Interviewer: The target is a bacterial YkgJ family cysteine cluster protein: MDERLKDIVENLDSMKIGLDEPFKFHCMMCGKCCIHREDILLSPRDIYNMSKELGIKPEGLFERYCEVYIGPDSRVPIVRLKPRGSVKRCPLLKNRKCMVHKAKPTVCAMFPLGRCIVAVNPEEGLKDISKGQFQYIFNNPGCGDASETHTAREYLESFGIPVEDNFFLKWQQAVLDMGNFFRKIEKTVSNETMELIWRAAFIGLYLHYETEKDFMPQFDSNVKNFFDMLHSVFPEGGDKTVT

The starting binder is a nanobody, numbered sequentially rather than by antibody convention: QVQLVESGGGLVQPGGSLRLSCAASGSDFSYSSWGWYRQAPGKQRELVAHIGSNGKTKYADSVKGRFTISRDNAKNTVYLQMNSLKPEDTAVYYCNELKVYFLDTSPNSFVVIESWGQGTQVTVSS

Modelled complex:
Amino acid sequence: MDERLKDIVENLDSMKIGLDEPFKFHCMMCGKCCIHREDILLSPRDIYNMSKELGIKPEGLFERYCEVYIGPDSRVPIVRLKPRGSVKRCPLLKNRKCMVHKAKPTVCAMFPLGRCIVAVNPEEGLKDISKGQFQYIFNNPGCGDASETHTAREYLESFGIPVEDNFFLKWQQAVLDMGNFFRKIEKTVSNETMELIWRAAFIGLYLHYETEKDFMPQFDSNVKNFFDMLHSVFPEGGDKTVT
Amino acid sequence: QVQLVESGGGLVQPGGSLRLSCAASGSDFSYSSWGWYRQAPGKQRELVAHIGSNGKTKYADSVKGRFTISRDNAKNTVYLQMNSLKPEDTAVYYCNELKVYFLDTSPNSFVVIESWGQGTQVTVSS
Repeated sequence: MDERLKDIVENLDSMKIGLDEPFKFHCMMCGKCCIHREDILLSPRDIYNMSKELGIKPEGLFERYCEVYIGPDSRVPIVRLKPRGSVKRCPLLKNRKCMVHKAKPTVCAMFPLGRCIVAVNPEEGLKDISKGQFQYIFNNPGCGDASETHTAREYLESFGIPVEDNFFLKWQQAVLDMGNFFRKIEKTVSNETMELIWRAAFIGLYLHYETEKDFMPQFDSNVKNFFDMLHSVFPEGGDKTVT
Repeated sequence: QVQLVESGGGLVQPGGSLRLSCAASGSDFSYSSWGWYRQAPGKQRELVAHIGSNGKTKYADSVKGRFTISRDNAKNTVYLQMNSLKPEDTAVYYCNELKVYFLDTSPNSFVVIESWGQGTQVTVSS
């Protein structure tokens, strides 16, 4: 059980922060957030932005710095920065500085803010979270100091993160849809077939990008193509049929 | 459809007791917490009692010692036992559920489904 997530469930109302509500935080570049980290997870946009910053292809970024595994709960591919050594050091920490500071992963850039999609009395539950609203939270960071005052709006925009992030909505929806699909078909297909489907998702959704072209049109195309393939191969959406 | 249904409200004399119930349809592997809120005429909605997924409870100072929140997981029902009722407790009482869906693909991102009932009137007067 993740104690941080447990704290969020129990304390959400007290953690909420408005977009223009002031909070105090200044990162003093202490490096504390870059050690003991097994959970620096990367979205497709993170991989694209980091690859562009480093001047390498997404496949090369992955080979050097990342690893992929299947999420125990989501059942979808998860990409993380590969922890190094016994202290689980971030592989992009060099000389006490982040090699991709200008394009650092969203989880790192947003710190100490968290983000959720809140849907109030949704008609379709988890089937369509695009109508949900963004809610940011502030957690006591345990590092840095209080010398700078920010708003969530200003802070996120300083890292190029939209406060109403359409990519985030689309990606979270794709993950939920993919997970529901995979949990159903995993029960009926061979292990070998499931591995091929997971590989297709990993390559098609995380790696298949040209950094010289805009991210969002490629992401939209990659998601559509992947789900079109799934529905072509499994026209019943992963549900068992008697035939 | 997640629709919360409150029951158990009504008219009661000062010092009396009422038991509010809130039933939800469906369950899943998400974490849930529950709250009872109330709104008196001309006032903002305020938290009365909260029960977390781990069973921890919190109460507004104005109701401590008089109200008890509890949960029956088998019936998927949350209760608010209200004792020693005062005229100041007169309000519409709302049940609230927060379901948090943790996506292991992003440690700082999650989906929250917030559900509210329609409310049940509690009136304390002689």

Where do they meet?

Designer: The binder's long CDR3 loop pairs backbone to backbone with the target strand around Arg115 to Ala119. It also reaches nearby helices and the target loop containing Asp73 and Ser74. Every structure and binding effect here is computed, not measured.

Interviewer: What does the first trial, arginine in place of Leu103 in CDR3, do?

Designer: It is expected to help and becomes the baseline. Leucine rests against target Gln172 and Leu176, whereas arginine lies against target Leu5. Binder Val111 now reaches Gln172, and binder Ser109 hydrogen-bonds to target Arg115, so the benefit may be indirect.

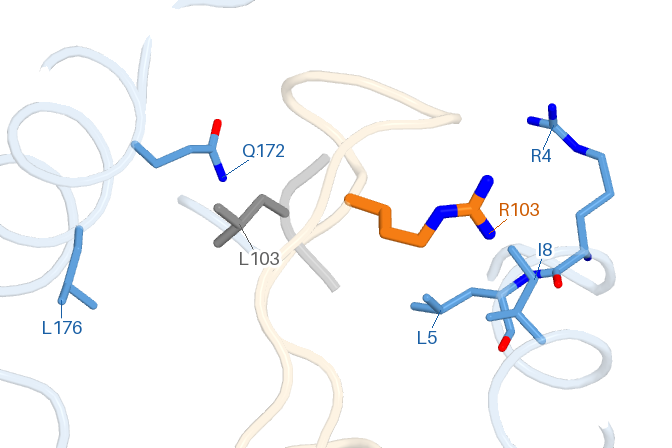
Arginine (orange) in place of Leu103 (gray), with target Leu5, Gln172 and Leu176 (blue). These views use one predicted model apiece and draw its polar contacts as dashes; a bond that most other predictions lack is treated as absent in the text.

Interviewer: And methionine in place of that Arg103?

Designer: The modelled interface deteriorates, so arginine stays. Methionine returns to target Gln172, and those new contacts of binder Val111 and Ser109 disappear, supporting the indirect explanation.

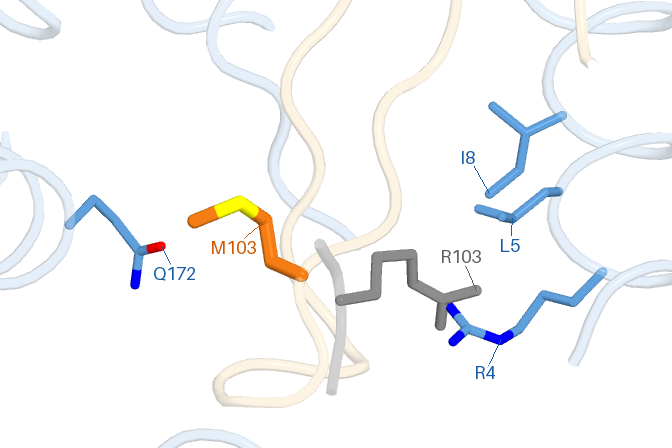
Methionine in place of Arg103, near target Leu5 and Gln172.

Interviewer: What about tryptophan in place of Tyr31, in CDR1?

Designer: Predicted binding is about the same, and tyrosine stays. Either ring touches target Lys6; tryptophan loses target Met1, perhaps offset by contacts gained nearby.

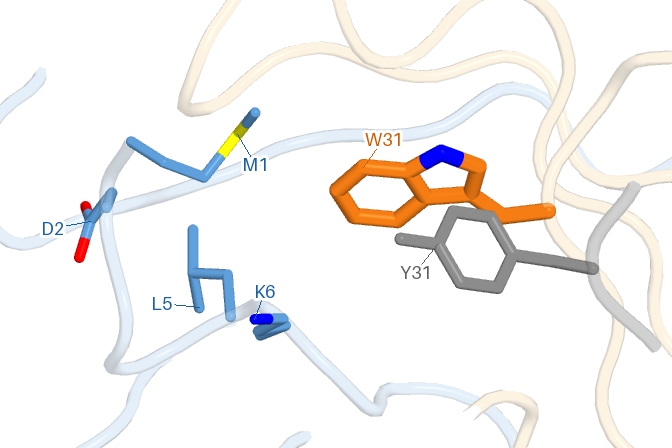
Tryptophan in place of Tyr31, near target Met1 and Lys6.

Interviewer: Suppose we put tyrosine in place of Asn54, glutamate of Val100, threonine of Asp104 and leucine of Ser109?

Designer: That is expected to hurt greatly and is dropped. No reliable pose emerges. In the baseline, Asp104 and Ser109 hydrogen-bond to the target and Val100 touches target Val9, but no single mutation can be blamed.

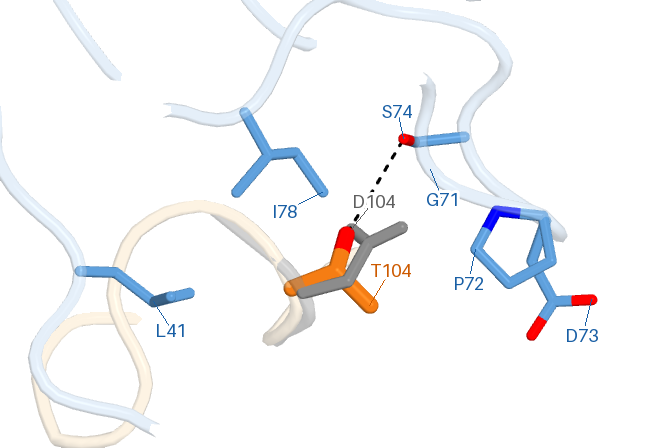
Threonine in place of Asp104, with target Gly71 to Ser74.

Interviewer: Methionine in place of Tyr101, in CDR3?

Designer: Predicted binding hardly changes, so the baseline stands. Tyrosine leans on target Leu126 and Leu176, which methionine only grazes, suggesting that this packing contributes little.

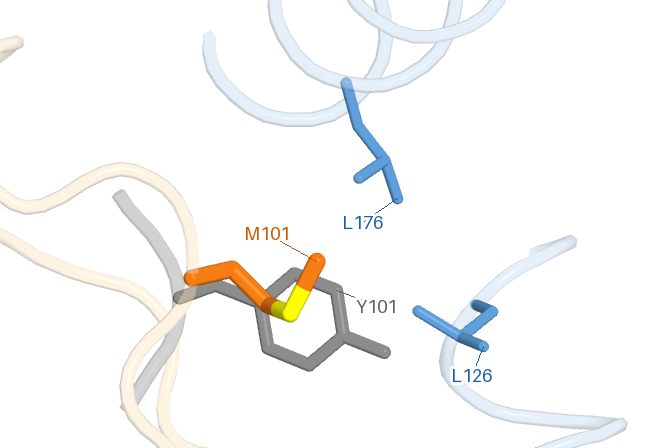
Methionine in place of Tyr101, near target Leu126 and Leu176.

Interviewer: How about alanine in place of Ser33, glutamine of Asp104, threonine of Ser106 and glycine of Phe110?

Designer: This variant is predicted to bind more weakly and is set aside. Glycine keeps the strand pairing but loses the ring's packing against target Ile8 and Cys116. Glutamine bonds to target Asp73 but gives up aspartate's hydrogen bonds to that loop's backbone. Either loss could matter.

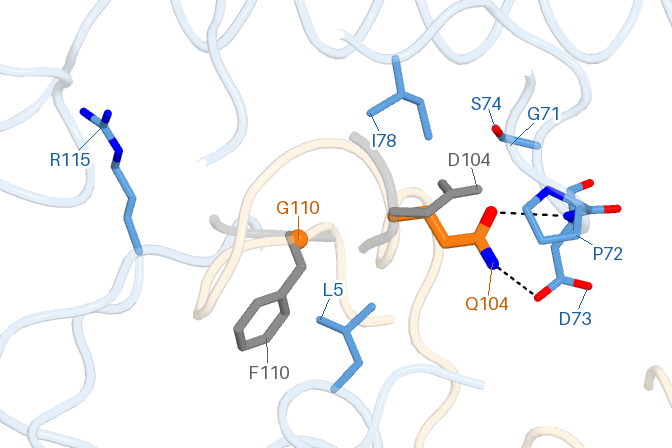
Glutamine in place of Asp104 and glycine of Phe110, with target Asp73, Ser74 and Arg115.

Interviewer: And serine in place of Asp104, valine of Pro107, lysine of Asn108 and tryptophan of Ile113?

Designer: Together they are predicted to weaken binding sharply, and none is kept. The original residues touch target Ser74, Leu41, Val107 and Pro122, among others. Without a trustworthy pose, the cause stays unclear.

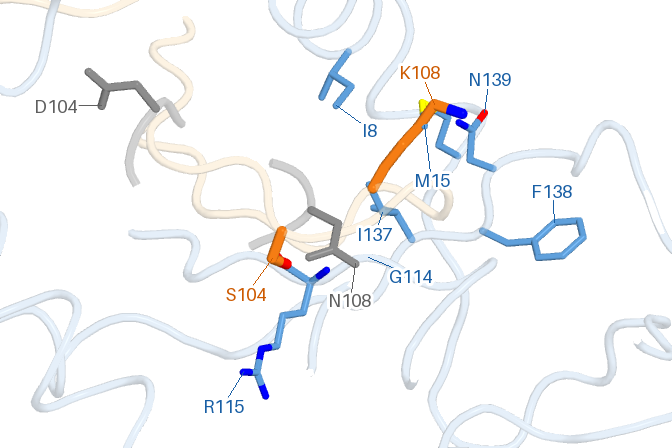
Serine in place of Asp104 and lysine of Asn108, overlaid on the earlier pose, with target Gly114, Arg115 and Ile137.

Interviewer: What does tyrosine in place of Phe102 do in CDR3?

Designer: It is expected to make little difference, so phenylalanine remains. Tyrosine keeps the ring's contacts, hydrogen-bonds to target Arg183 and adds packing around target Val175 and Leu176. Extra contacts need not mean tighter predicted binding.

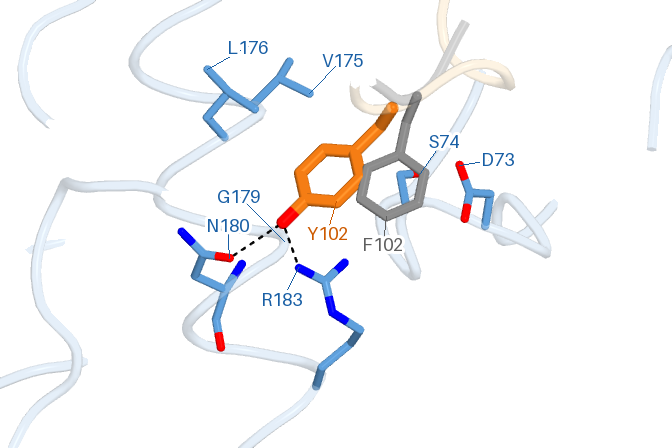
Tyrosine in place of Phe102, near target Val175, Leu176 and Arg183.

Interviewer: Then arginine in place of Ser106, tyrosine of Val112, valine of Ile113 and phenylalanine of Glu114?

Designer: The modelled interface deteriorates badly, and the baseline holds. The binder cannot be placed reliably. Its Val112 normally fits against target Leu12 and Cys116, where tyrosine might crowd the strand pairing, though that is a guess.

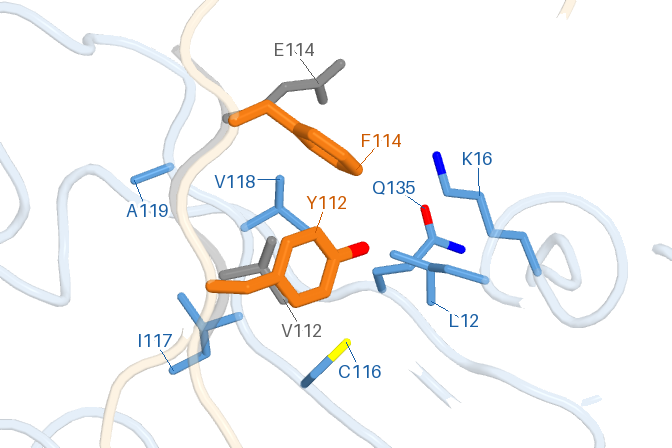
Tyrosine in place of Val112 and phenylalanine of Glu114, with target Leu12, Cys116 and Val118.

Interviewer: What of glutamate in place of Asp104, proline of Ser109, lysine of Val111 and tyrosine of Ile113?

Designer: Predicted binding is far weaker, so these are discarded. Again there is no dependable pose. Proline cannot make serine's hydrogen bond to target Arg115, and lysine brings charge where valine meets the nonpolar target Leu126 and Ile129; both are possible causes.

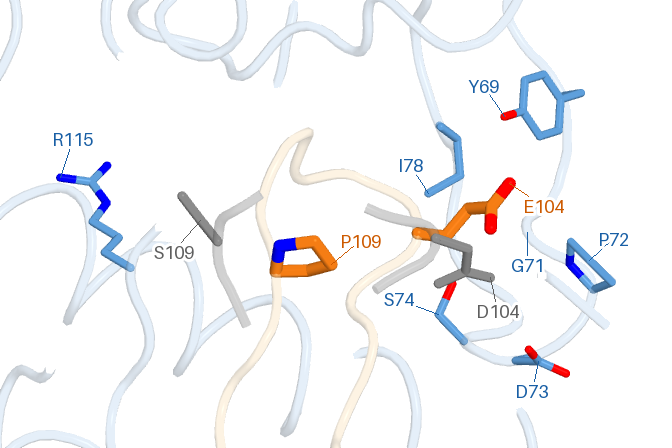
Glutamate in place of Asp104 and proline of Ser109, overlaid on the earlier pose, with target Asp73, Ser74 and Arg115.

Interviewer: And serine in place of Thr105 with leucine in place of Glu114?

Designer: This CDR3 pair is predicted to strengthen binding greatly and becomes the baseline. Leucine keeps glutamate's backbone bonds and contact with target Val120, and adds target Val118, plausibly suiting those valines better than a charge does. Serine loses threonine's packing against target Ile78 and Val175. This trial cannot separate their effects.

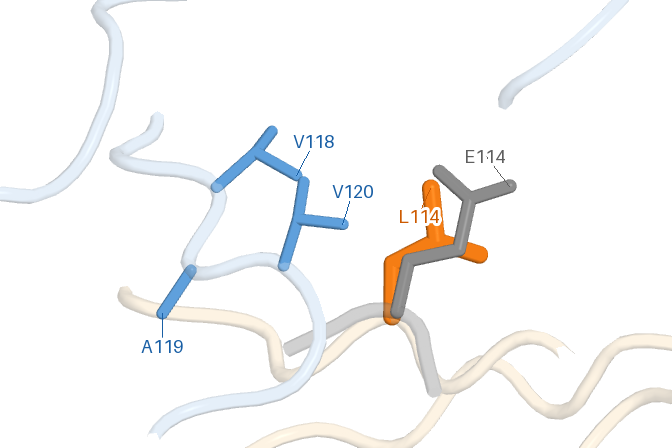
Leucine in place of Glu114, beside target Val118, Ala119 and Val120.

Interviewer: What about phenylalanine in place of Trp34, threonine of Gly52, leucine of Tyr101 and glutamine of Ser109?

Designer: The modelled interface improves, and all four carry forward. Where serine now only brushes the target, glutamine hydrogen-bonds to target Arg115 and nestles against Thr106, Met110 and Phe168. Threonine settles against target Glu10, leucine retains target Leu126 and Leu176, and binder position 34 still makes no lasting contact. The credit cannot be divided.

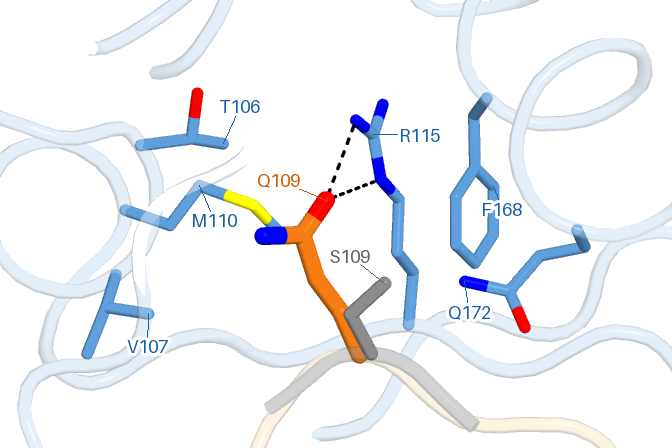
Glutamine in place of Ser109, among target Thr106, Met110, Arg115 and Phe168.

Interviewer: Arginine in place of Lys58, with asparagine in place of Val112?

Designer: They are expected to hurt, and neither is kept. Arginine, in CDR2, gains a salt bridge to target Asp13. Asparagine preserves the backbone bonds but loses valine's packing against target Val9 and Val118, which may outweigh that gain.

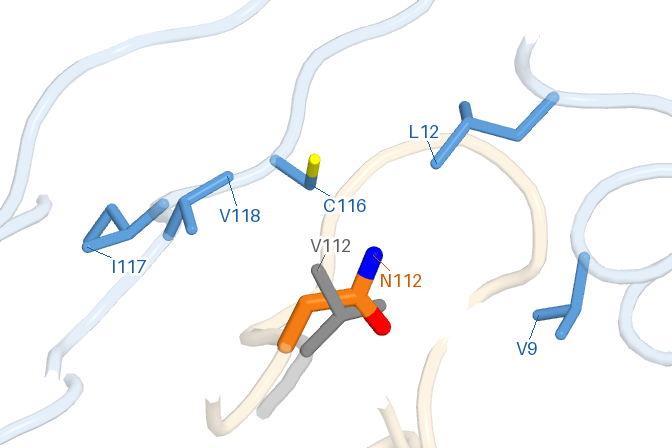
Asparagine in place of Val112, near target Val9 and Val118.

Interviewer: And arginine in place of Ser53, in CDR2?

Designer: The design is predicted to bind more weakly, so serine stays. Its hydrogen bonds to target Glu10 give way to a salt bridge, but arginine also approaches target Lys6, whose positive charge may repel it.

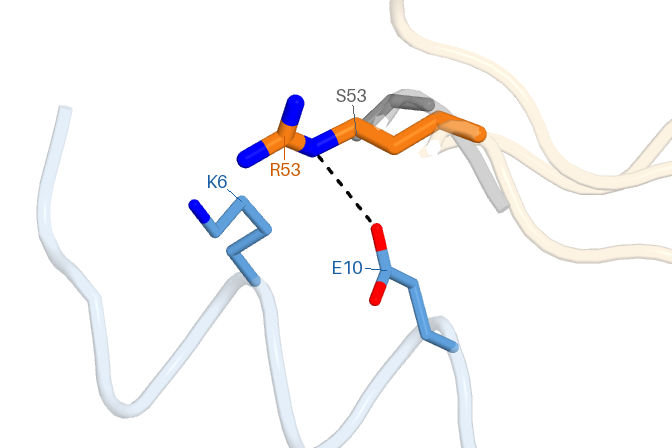
Arginine in place of Ser53, near target Lys6 and Glu10.

Interviewer: What happens with glutamate back in place of Leu114?

Designer: That is predicted to weaken binding, and leucine stays. The backbone bonds survive, but packing against target Val118 and Val120 goes. This isolates a contribution from leucine, though not necessarily the whole earlier gain.

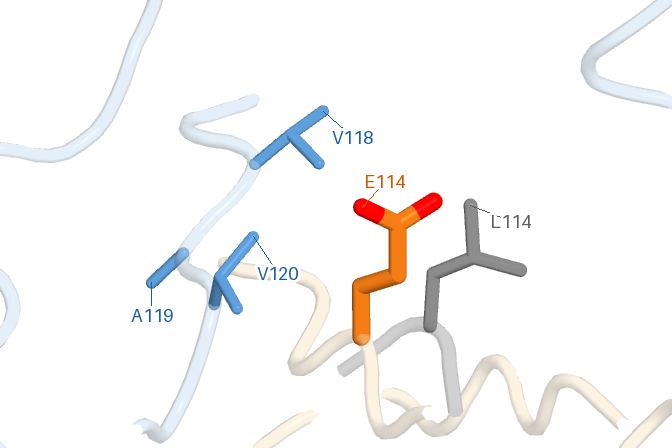
Glutamate in place of Leu114, beside target Val118 and Val120.

Interviewer: And threonine in place of Asp104 with lysine in place of Ser105?

Designer: The modelled interface deteriorates severely, so both are dropped. Aspartate's hydrogen bonds to target Asp73 and Ser74 vanish with its packing, while lysine, like serine, merely skims target Leu41. Losing hold of the Asp73 loop is the likelier cause.

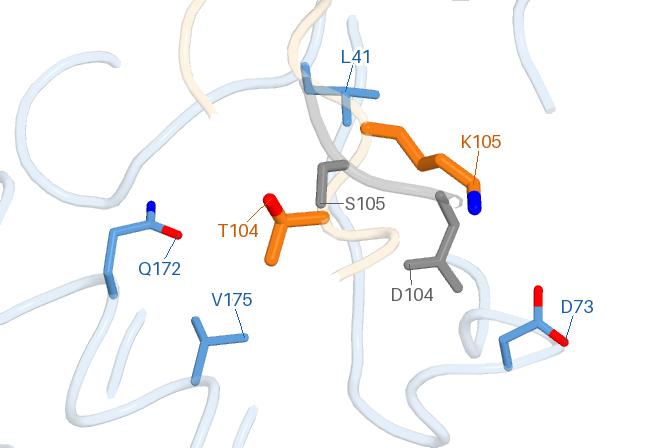
Threonine in place of Asp104 and lysine of Ser105, with the old binder overlaid on the new pose, near target Leu41, Asp73 and Gln172.

Interviewer: Which design comes out best?

Designer: The one carrying Phe34, Thr52, Leu101, Arg103, Ser105, Gln109 and Leu114. Its interface is confidently modelled, and it is predicted to bind far more tightly than the start: QVQLVESGGGLVQPGGSLRLSCAASGSDFSYSSFGWYRQAPGKQRELVAHITSNGKTKYADSVKGRFTISRDNAKNTVYLQMNSLKPEDTAVYYCNELKVLFRDSSPNQFVVILSWGQGTQVTVSS

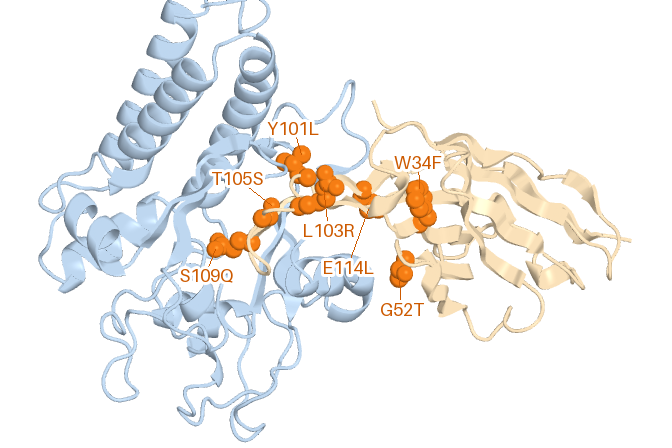
The final complex, with the target pale blue, the binder pale orange and mutated side chains as orange spheres.

Interviewer: So what does this target want from a binder?

Designer: The predictions favor a CDR3 that pairs with the target strand and covers the neighbouring nonpolar surface with hydrophobic side chains: binder Phe110, Val112 and, most directly supported, Leu114. They also favor binder Asp104, hydrogen-bonded to the target's Asp73 loop. Every trial replacing it fares worse, although none changes it alone.

Arginine is preferred at binder position 103, and a small hydrogen-bonding serine at 53, facing target Glu10. Glutamine at binder position 109 looks suitable, with less certainty, while 31, 101 and 102 tolerate the mutations tried. The predictions argue against positive charge near target Lys6, and against stripping hydrophobic side chains from the binder's paired strand, even when its backbone bonds survive.